# An antibody Fv against a bacterial DUF904 domain-containing protein

Target sequence: MSESLETLANEISSIERRVSDALYDALRAQVRDEDAQNAKELEKRLAKVRRSLMKAESLLRGASDD

Starting Fv, numbered sequentially along each chain: VH: QVQLVQSGAEVKKPGSSVKVSCKASGGTISDHPLSWVRQAPGQGLEWMGWILPSIGLTNYAQKFQGRVIITADESSNTAYMELNSLKSEDTAVYYCAKPPDPSSSGSSSILGGALSIWGQGTMVTVSS VL: DIVLTQTPLSLPVSLGDQASISCRSSQSLEDSDGYYFLHWYLQKPGQSPKLLIYKASNRFSGVPDRFSGSGSGTDFTLKISRVEAEDLGVYFCSQVGTRLALTFGAGTKLELK

Predicted starting complex, target first:
């Protein structure tokens, strides 16, 4: 069965939610002062990943209609 | 020292919206979540939500979900809280508050997320 | 959802008295690292809240040593060894929970009898 663009977009959205959960964990580590500098660097990296996933989802849902 | 200065008191009618600003000086708002907390006259403290300004990530208390919008503008070092569909029960002092900025405090600790820095409060009165 | 229950809600005292305020959490605040996210604030009349105690037992900068915090799990206590006039006001406990959501207790008003 061919995989639809909608299915791919839904999978990207699922991964984005997992990245957001990891962002909350990185923020929690900073609050607890548990390796806070490394947790801050992880937060910055995950923020970039999250932004890219949102762009990818938008393209799958919108650009495919054009 | 980091200071949070809020916008002035507002009088609003039911059904309208209010947007309160919170400007930081002596440090950045970007590094840690900044919270909004309100207090109705003679009542306790009620957490509304926070924002991490660097990425716009928010978490809202369930009570305010759908009515509150918390935003930030890093370039002006300012956070905002907008509350929509105002009712008389929304009459309160609204505070912004945050943990210390490790770089400005000279410490690596953010005190377990304790709110050590508070704005002066903004009175919002909702009356017909 | 974590609920913080403060007792008493009103605590009348004379100056020089010892005072004790309780905060009970509906769920244990203890975690595997032994850190607690329970904090105490004082709000004096007409002022913003001020941080007194962070992580259950640590006095914030400038807080007099007559203030002490203790507790673990679900039961936390703030003690004032000798109440002074400047200590009057409302005391709030607070916790930092899942997704860094904050909860406040209802407050304990420390007032002269």
């Amino acid at each position: 069965m061919s995989e639809s663009l909608e299915t791919l977009a839904n999978e990207i959205s699922s991964i984005e939610r997992r990245v957001s959960d990891a962002l909350y964990d990185a923020l929690r580590a900073q609050v607890r002062d548990e390796d806070a500098q490394n947790a801050k660097e992880l937060e910055k990296r995950l923020a970039k990943v999250r932004r890219s996933l949102m762009k990818a989802e938008s393209l799958l849902r919108g650009a495919s209609d054009d | 020292q980091v200071q949070l200065v809020q916008s002035g008191a507002e009088v609003k009618k039911p059904g309208s919206s209010v947007k309160v600003s919170c400007k930081a000086s002596g440090g950045t708002i970007s590094d840690h979540p900044l919270s909004w907390v309100r207090q109705a006259p003679g009542q306790g403290l009620e957490w509304m939500g926070w924002i991490l300004p660097s990425i716009g990530l928010t978490n809202y208390a369930q009570k305010f979900q759908g009515r509150v919008i918390i935003t930030a503008d890093e370039s002006s070092n300012t956070a905002y809280m907008e509350l929509n569909s105002l009712k008389s029960e929304d009459t309160a002092v609204y505070y912004c508050a945050k943990p210390p900025d490790p770089s400005s405090s000279g410490s690596s600790s953010i005190l377990g997320g304790a709110l050590s820095i508070w704005g002066q409060g903004t009175m919002v009165t909702v009356s017909s | 959802d974590i609920v913080l229950t403060q007792t008493p809600l009103s605590l009348p005292v004379s100056l020089g008295d010892q005072a004790s305020i309780s905060c009970r959490s509906s769920q244990s605040l203890e975690d595997s690292d032994g850190y607690y996210f329970l904090h105490w604030y004082l709000q004096k009349p007409g002022q913003s809240p001020k941080l007194l105690i962070y992580k259950a037992s640590n006095r914030f900068s400038g807080v007099p040593d007559r203030f002490s915090g203790s507790g673990s799990g679900t039961d936390f206590t703030l003690k004032i060894s000798r109440v002074e006039a400047e200590d009057l006001g409302v005391y709030f406990c607070s916790q930092v929970g899942t997704r860094l959501a904050l909860t406040f207790g209802a407050g304990t008003k420390l007032e002269l009898k």

All structures and outcomes here are computed rather than measured, with each effect judged by comparing predicted interfaces.

## 1. Light-chain Arg99

Changing light-chain arginine 99 to leucine gives a poorer predicted binder than the starting design, our reference. Arg99, in CDR-L3, forms a salt bridge with target Asp21 and lies against target Tyr24 on the same helix. Leucine offers the ring a hydrophobic surface but has nothing for the carboxylate. The mutant cannot be placed reliably on the target, so the charge is only a likely explanation.

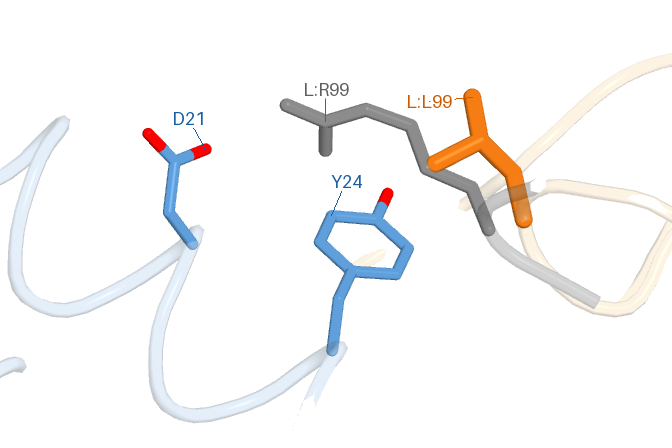
Light-chain arginine 99 to leucine beside target Asp21 and Tyr24, with the old side chain gray, the new one orange and target residues blue. Dashes in these pictures mark polar contacts in a single prediction; the discussion ignores those that don't recur across predictions.

## 2. Light-chain Asp33 and Arg99

With light-chain aspartate 33 to asparagine and arginine 99 to methionine, the Fv is predicted to bind worse. In the reference, this CDR-L1 aspartate pairs with target Arg32, though it also sits near the like charge of target Glu34. Asparagine would relieve that repulsion at the cost of the salt bridge, while methionine keeps arginine's flexibility without its charge. The pose is uncertain, and neither change can be blamed alone.

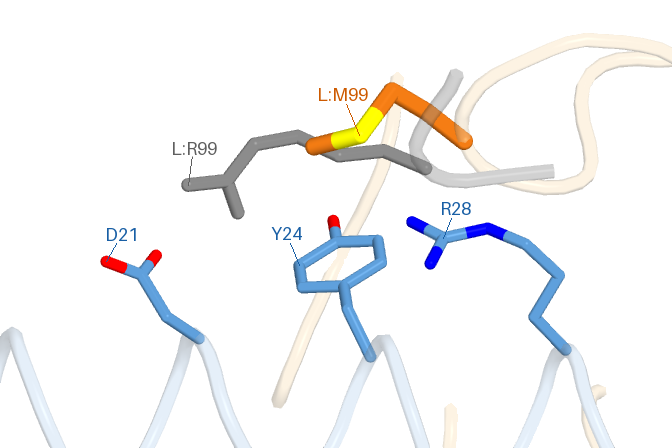
Light-chain arginine 99 to methionine, with target Asp21, Tyr24 and Arg28.

## 3. Heavy-chain Gly112

Heavy-chain glycine 112 to arginine makes a poorer predicted binder. Gly112, in CDR-H3, just grazes target Val31. No dependable pose emerges for the mutant, but a long side chain may not fit here, or the loop may need glycine's backbone freedom.

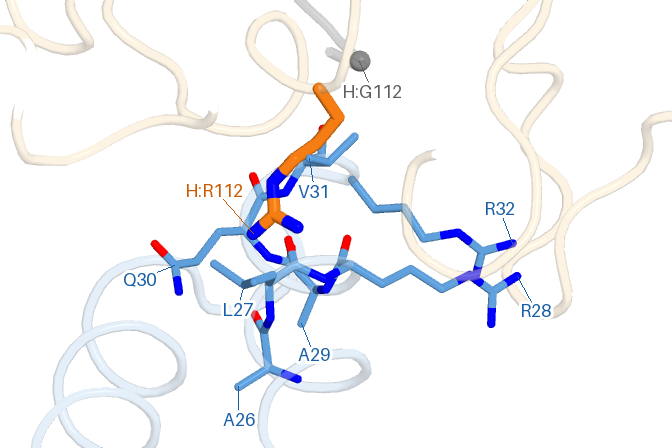
Heavy-chain glycine 112 to arginine, laid onto the reference pose, with target residues Ala26 through Arg32.

## 4. Heavy-chain Gly113 and light-chain Phe37

This mutant combines heavy-chain glycine 113 to isoleucine with light-chain phenylalanine 37 to aspartate, and is predicted to bind worse. Both positions face target Val31: Gly113 brushes it from CDR-H3, while the Phe37 ring in CDR-L1 covers it and target Arg32. Aspartate might suit the arginine but is a poor neighbor for valine, and isoleucine could crowd the loop. With the binding mode unresolved, either could be responsible.

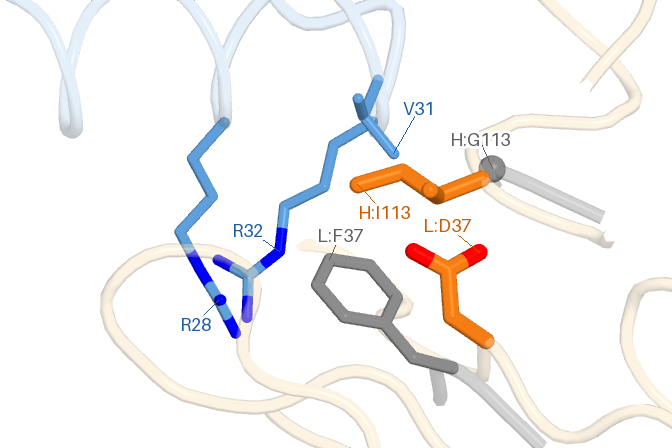
Light-chain phenylalanine 37 to aspartate and heavy-chain glycine 113 to isoleucine, with target Arg28, Val31 and Arg32.

## 5. Heavy-chain Ser54 and light-chain Arg99

Pairing heavy-chain serine 54 to asparagine with light-chain arginine 99 to tryptophan yields a poorer predicted binder. Ser54, in CDR-H2, makes only glancing contact with target Glu43. Tryptophan could in principle stack with target Tyr24, but it cannot replace the salt bridge to Asp21, and the model finds no convincing placement. Position 99 is the likelier cause, although this mutant does not isolate it.

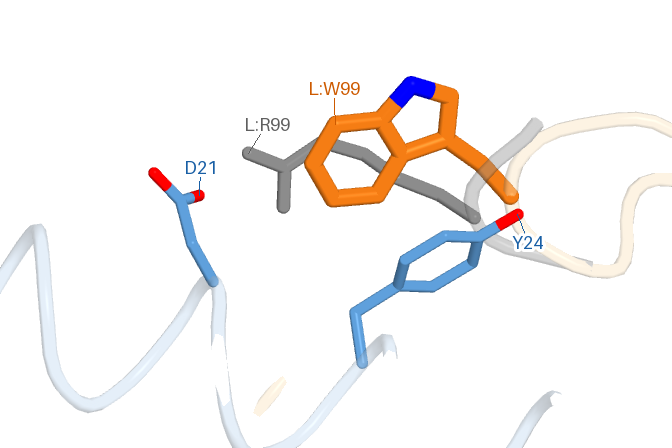
Light-chain arginine 99 to tryptophan, with target Asp21 and Tyr24.

## 6. Heavy-chain Gly113

Heavy-chain glycine 113 to serine leaves predicted binding about the same. Serine skims target Val31 much as glycine does, so there seems to be room for a small side chain, though little gain from it. The reference keeps its glycine.

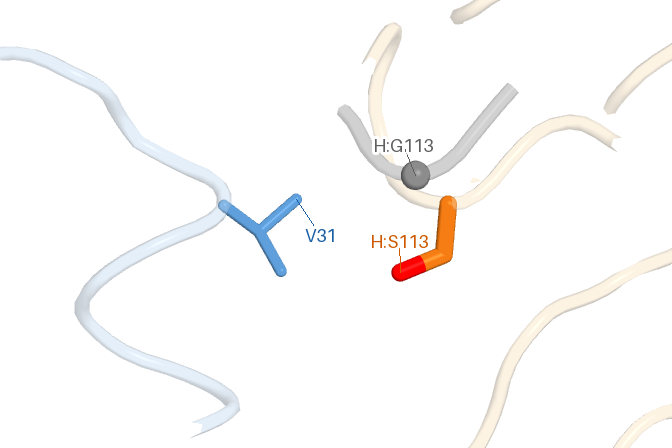
Heavy-chain glycine 113 to serine, next to target Val31.

## 7. Light-chain Asp31

The mutant carrying light-chain aspartate 31 to asparagine is predicted to bind about as well as the reference. Asp31, in CDR-L1, forms salt bridges with target Arg28 and Arg32, whereas the neutral amide holds no lasting contact. These ion pairs apparently contribute little overall, perhaps because water competes for the charges.

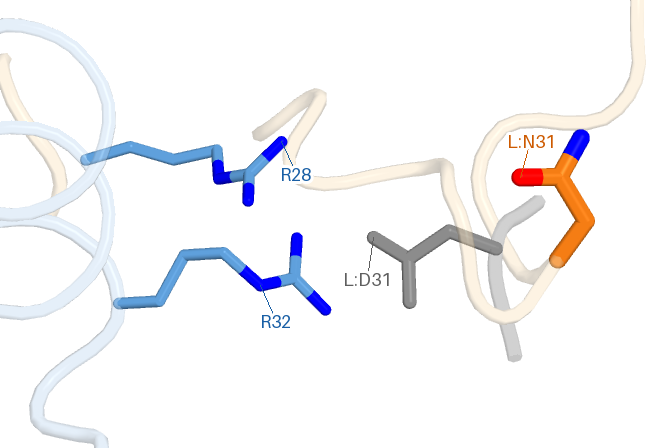
Light-chain aspartate 31 to asparagine, with target Arg28 and Arg32.

## 8. Light-chain Asp31 and Phe37

Changing light-chain aspartate 31 to tyrosine and phenylalanine 37 to tyrosine makes no real difference to predicted binding. Tyr31 gives up the salt bridges and instead rests against target Arg32 and hydrogen-bonds to it. Tyr37 covers target Val31 and Arg32 as phenylalanine does. The changes may each be neutral or may offset each other, and neither is carried forward.

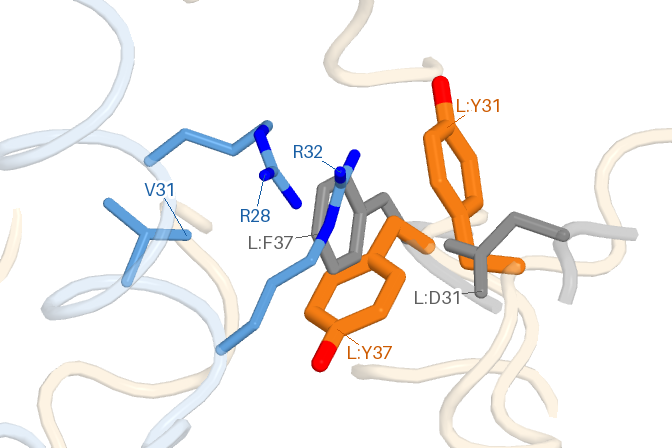
Light-chain phenylalanine 37 to tyrosine and aspartate 31 to tyrosine, with target Arg28, Val31 and Arg32.

## 9. Light-chain Arg99

With light-chain arginine 99 to phenylalanine, the Fv is predicted to bind worse. The contacts with target Asp21 and Tyr24 give way to an ill-defined pose. Because this change stands alone, it suggests that an aromatic partner for Tyr24 cannot make up for the missing charge.

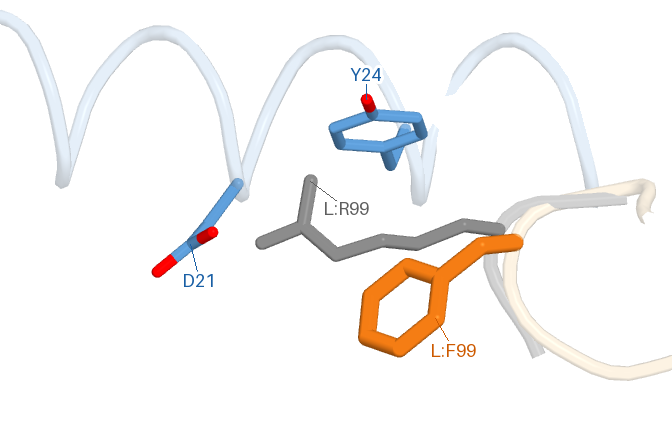
Light-chain arginine 99 to phenylalanine, with target Asp21 and Tyr24.

## 10. Heavy-chain Asp31 and light-chain Arg99

Heavy-chain aspartate 31 to glutamine, together with light-chain arginine 99 to tyrosine, gives a poorer predicted binder. This CDR-H1 aspartate has a backbone hydrogen bond with target Lys40, which glutamine could in principle keep. Tyrosine adds a hydroxyl at 99 but still cannot form an ion pair with target Asp21. The complex is too uncertain to read, though the outcome matches the other neutral replacements at 99.

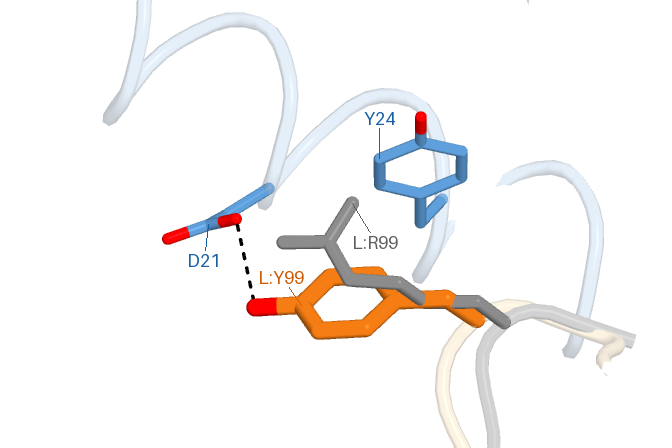
Light-chain arginine 99 to tyrosine, with target Asp21 and Tyr24.

## 11. Heavy-chain Ser30

Predicted binding is essentially unchanged by heavy-chain serine 30 to phenylalanine. Neither side chain engages the target consistently from this CDR-H1 position. Elsewhere, light-chain Asp31 loses its salt bridge to target Arg32, again at no evident cost. The starting design remains the reference.

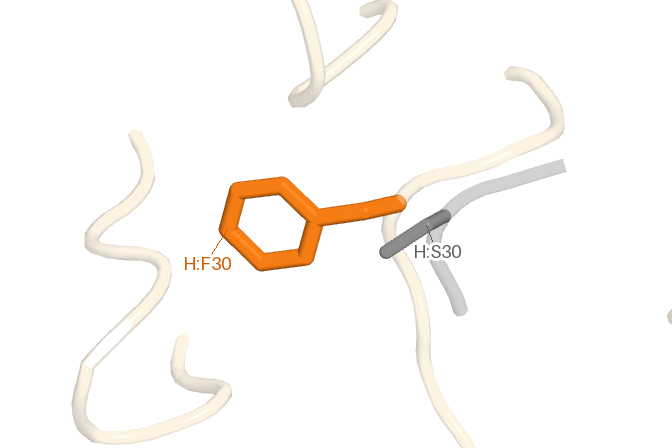
Heavy-chain serine 30 to phenylalanine, with no target residue near enough to be drawn.

## 12. Heavy-chain His32 and light-chain Arg99

Heavy-chain histidine 32 to glutamine plus light-chain arginine 99 to lysine produces a better predicted binder. Lysine preserves arginine's interactions, its amine pairing with target Asp21 and its aliphatic stem lying along target Tyr24. Position 32, in CDR-H1, has no persistent target contact before or after. A salt bridge also appears between light-chain Lys55, in CDR-L2, and target Asp33.

Keeping the positive charge probably explains why lysine is tolerated, but the gain cannot be assigned to either change. Both are carried forward in the new reference.

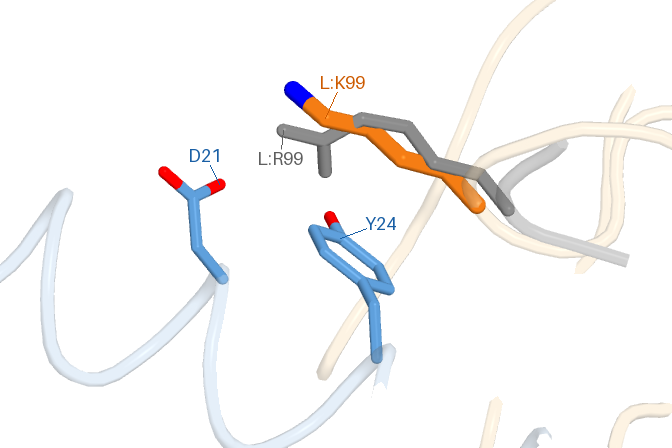
Light-chain arginine 99 to lysine, with target Asp21 and Tyr24.

## 13. Heavy-chain Leu57

The mutant with heavy-chain leucine 57 to isoleucine is predicted to bind worse than the new reference. Leu57, in CDR-H2, sits against target Tyr24 and Arg50, and isoleucine keeps these contacts while also reaching target Leu23. The contacts therefore do not explain the loss. Branching nearer the backbone may strain the local fit, and leucine stays.

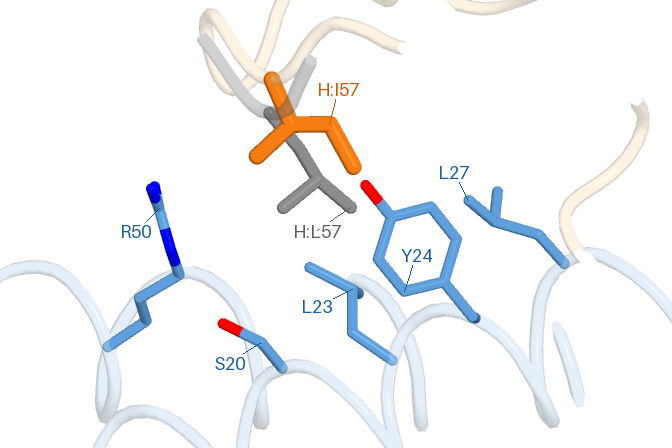
Heavy-chain leucine 57 to isoleucine, with target Ser20, Leu23, Tyr24, Leu27 and Arg50.

## 14. Heavy-chain Leu52

Changing heavy-chain leucine 52 to histidine gives a better predicted binder. Both residues meet target Leu27 from CDR-H2. In the mutant, heavy-chain Ile55 also reaches Leu27, while the salt bridge from light-chain Lys55 to target Asp33 drops out. Histidine may suit this spot because its flat ring can cover the leucine while offering polar atoms toward nearby target Glu43. This mutant becomes the reference.

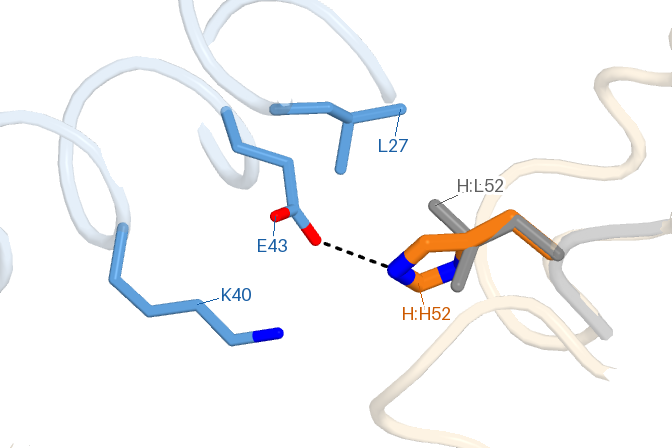
Heavy-chain leucine 52 to histidine, with target Leu27, Lys40 and Glu43.

## 15. Light-chain Phe37

With light-chain phenylalanine 37 to tyrosine, the Fv is predicted to bind far better. The ring still lies over target Val31 and Arg32, and the differences appear around it. Heavy-chain Ser109 gains a hydrogen bond to target Asp33, light-chain Asp31 regains a salt bridge to target Arg28, and light-chain Asp33 settles against target Arg32. Heavy-chain Ile55 loses its contact with target Leu27.

The hydroxyl has no identified partner, so it may act indirectly, seating the neighboring loops at this polar edge. The same change brings no gain in mutant 8, where Tyr31 or the different background may mask it. Tyr37 joins the reference.

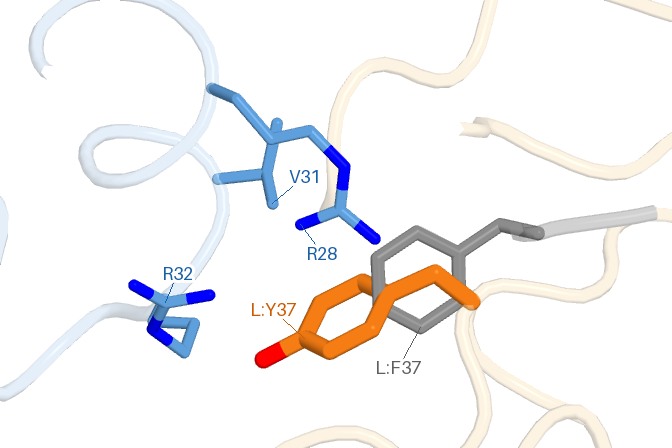
Light-chain phenylalanine 37 to tyrosine, with target Arg28, Val31 and Arg32.

## 16. Light-chain Tyr37 and Lys55

Combining light-chain tyrosine 37 to alanine with lysine 55 to arginine makes a poorer predicted binder. Alanine no longer reaches target Val31 or Arg32, and Arg55 does not hold the salt bridge to target Asp33 that Lys55 shows in this reference.

Light-chain Tyr35 and Leu100 pick up contacts with Arg32 and Val31, respectively. However, heavy-chain Trp50 leaves target Leu27, heavy-chain Ser109 loses its hydrogen bond, and light-chain Asp33 slips off Arg32. Removing the ring plausibly unsettles the interface, but Arg55 may share the blame.

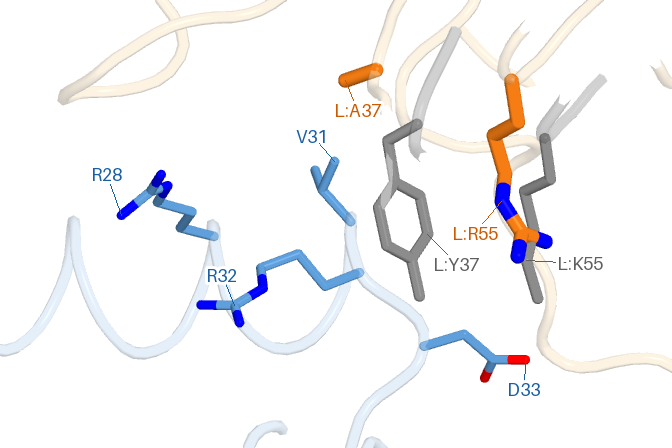
Light-chain tyrosine 37 to alanine and lysine 55 to arginine, with target Arg28, Val31, Arg32 and Asp33.

## 17. Light-chain Ser32

Light-chain serine 32 to leucine is neither a better nor a poorer predicted binder. From CDR-L1, serine only brushes target Arg32, while leucine makes fuller contact. Extra hydrophobic surface against this charged loop residue seems to add little, and the reference stands.

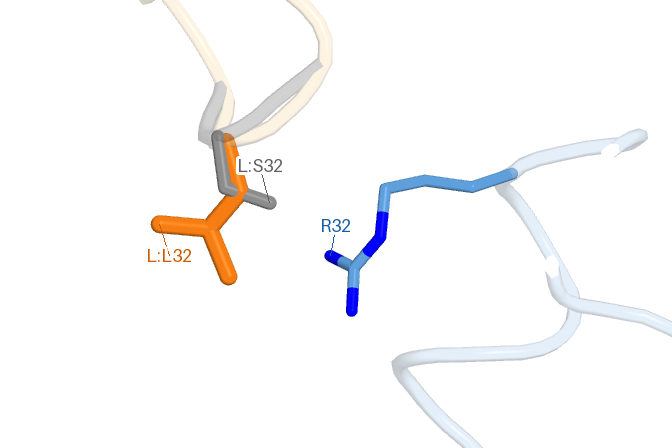
Light-chain serine 32 to leucine, next to target Arg32.

## 18. Heavy-chain Gly112 and light-chain Gly97

The mutant with heavy-chain glycine 112 to leucine and light-chain glycine 97 to glutamate is predicted to bind far worse. Leu112 now presses against target Val31, but heavy-chain Ile110 loses its own contact with that valine. Glu97, in CDR-L3, keeps glycine's backbone hydrogen bond to target Arg28 without adding a salt bridge. Bulk at 112 may displace Ile110, which would fit the result with arginine there, although the glutamate could also contribute.

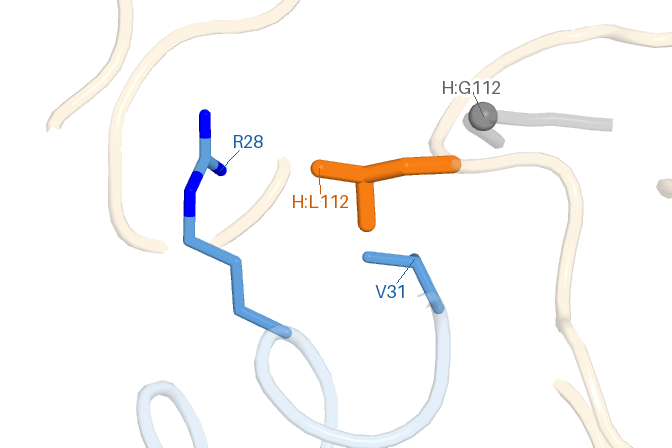
Heavy-chain glycine 112 to leucine, with the reference laid onto the mutant's pose, beside target Arg28 and Val31.

## What this target wants from a binder

The best design is mutant 15, a far better predicted binder than the start, with a confidently modelled interface. It carries heavy-chain histidine 32 to glutamine and leucine 52 to histidine, and light-chain phenylalanine 37 to tyrosine and arginine 99 to lysine.

Its sequence: VH: QVQLVQSGAEVKKPGSSVKVSCKASGGTISDQPLSWVRQAPGQGLEWMGWIHPSIGLTNYAQKFQGRVIITADESSNTAYMELNSLKSEDTAVYYCAKPPDPSSSGSSSILGGALSIWGQGTMVTVSS VL: DIVLTQTPLSLPVSLGDQASISCRSSQSLEDSDGYYYLHWYLQKPGQSPKLLIYKASNRFSGVPDRFSGSGSGTDFTLKISRVEAEDLGVYFCSQVGTKLALTFGAGTKLELK

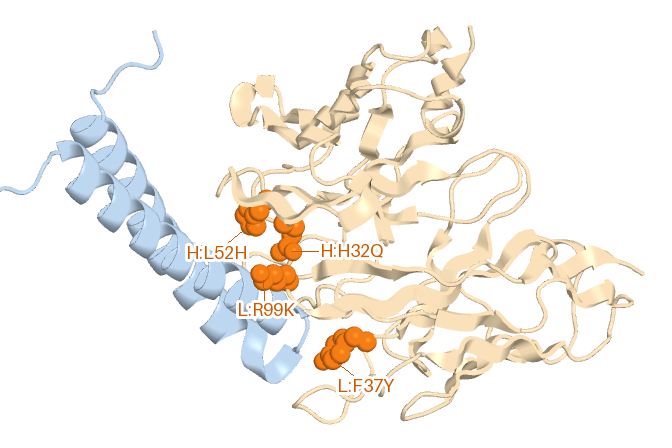
The final complex, with the target pale blue, the Fv pale orange and the side chains that differ from the start as orange spheres.

The predictions favor aromatic and aliphatic cover for the helical face bearing target Tyr24, Leu27 and Val31. Heavy-chain Trp50 and Leu57 meet Tyr24, which also has a backbone hydrogen bond from heavy-chain Thr58. Trp50, heavy-chain His52 and light-chain Leu100 enclose Leu27, while heavy-chain Ile110 and light-chain Tyr37 cover Val31. Heavy-chain Ile55 spans target Leu23, Glu43 and Ala47.

Where that face meets charged residues, the models prefer rings with some polarity: tyrosine at light-chain 37, and histidine at heavy-chain 52, which hydrogen-bonds to target Glu43 in the final complex. They also favor a long, positive side chain at light-chain 99, although the final model shows Lys99 against Tyr24 without a steady salt bridge to Asp21. Around the edge, target Arg28 bonds to the backbone of light-chain Val96 and Gly97, and target Asp33 engages heavy-chain Ser109 and light-chain Lys55. The salt bridges of light-chain Asp31 appear dispensable, at least in the starting design.

The predictions argue against neutral residues at light-chain 99, bulk at heavy-chain 112 and isoleucine at heavy-chain 57. On the weaker evidence of paired changes, they also favor keeping the ring at light-chain 37, glycine at light-chain 97 and a small residue at heavy-chain 113.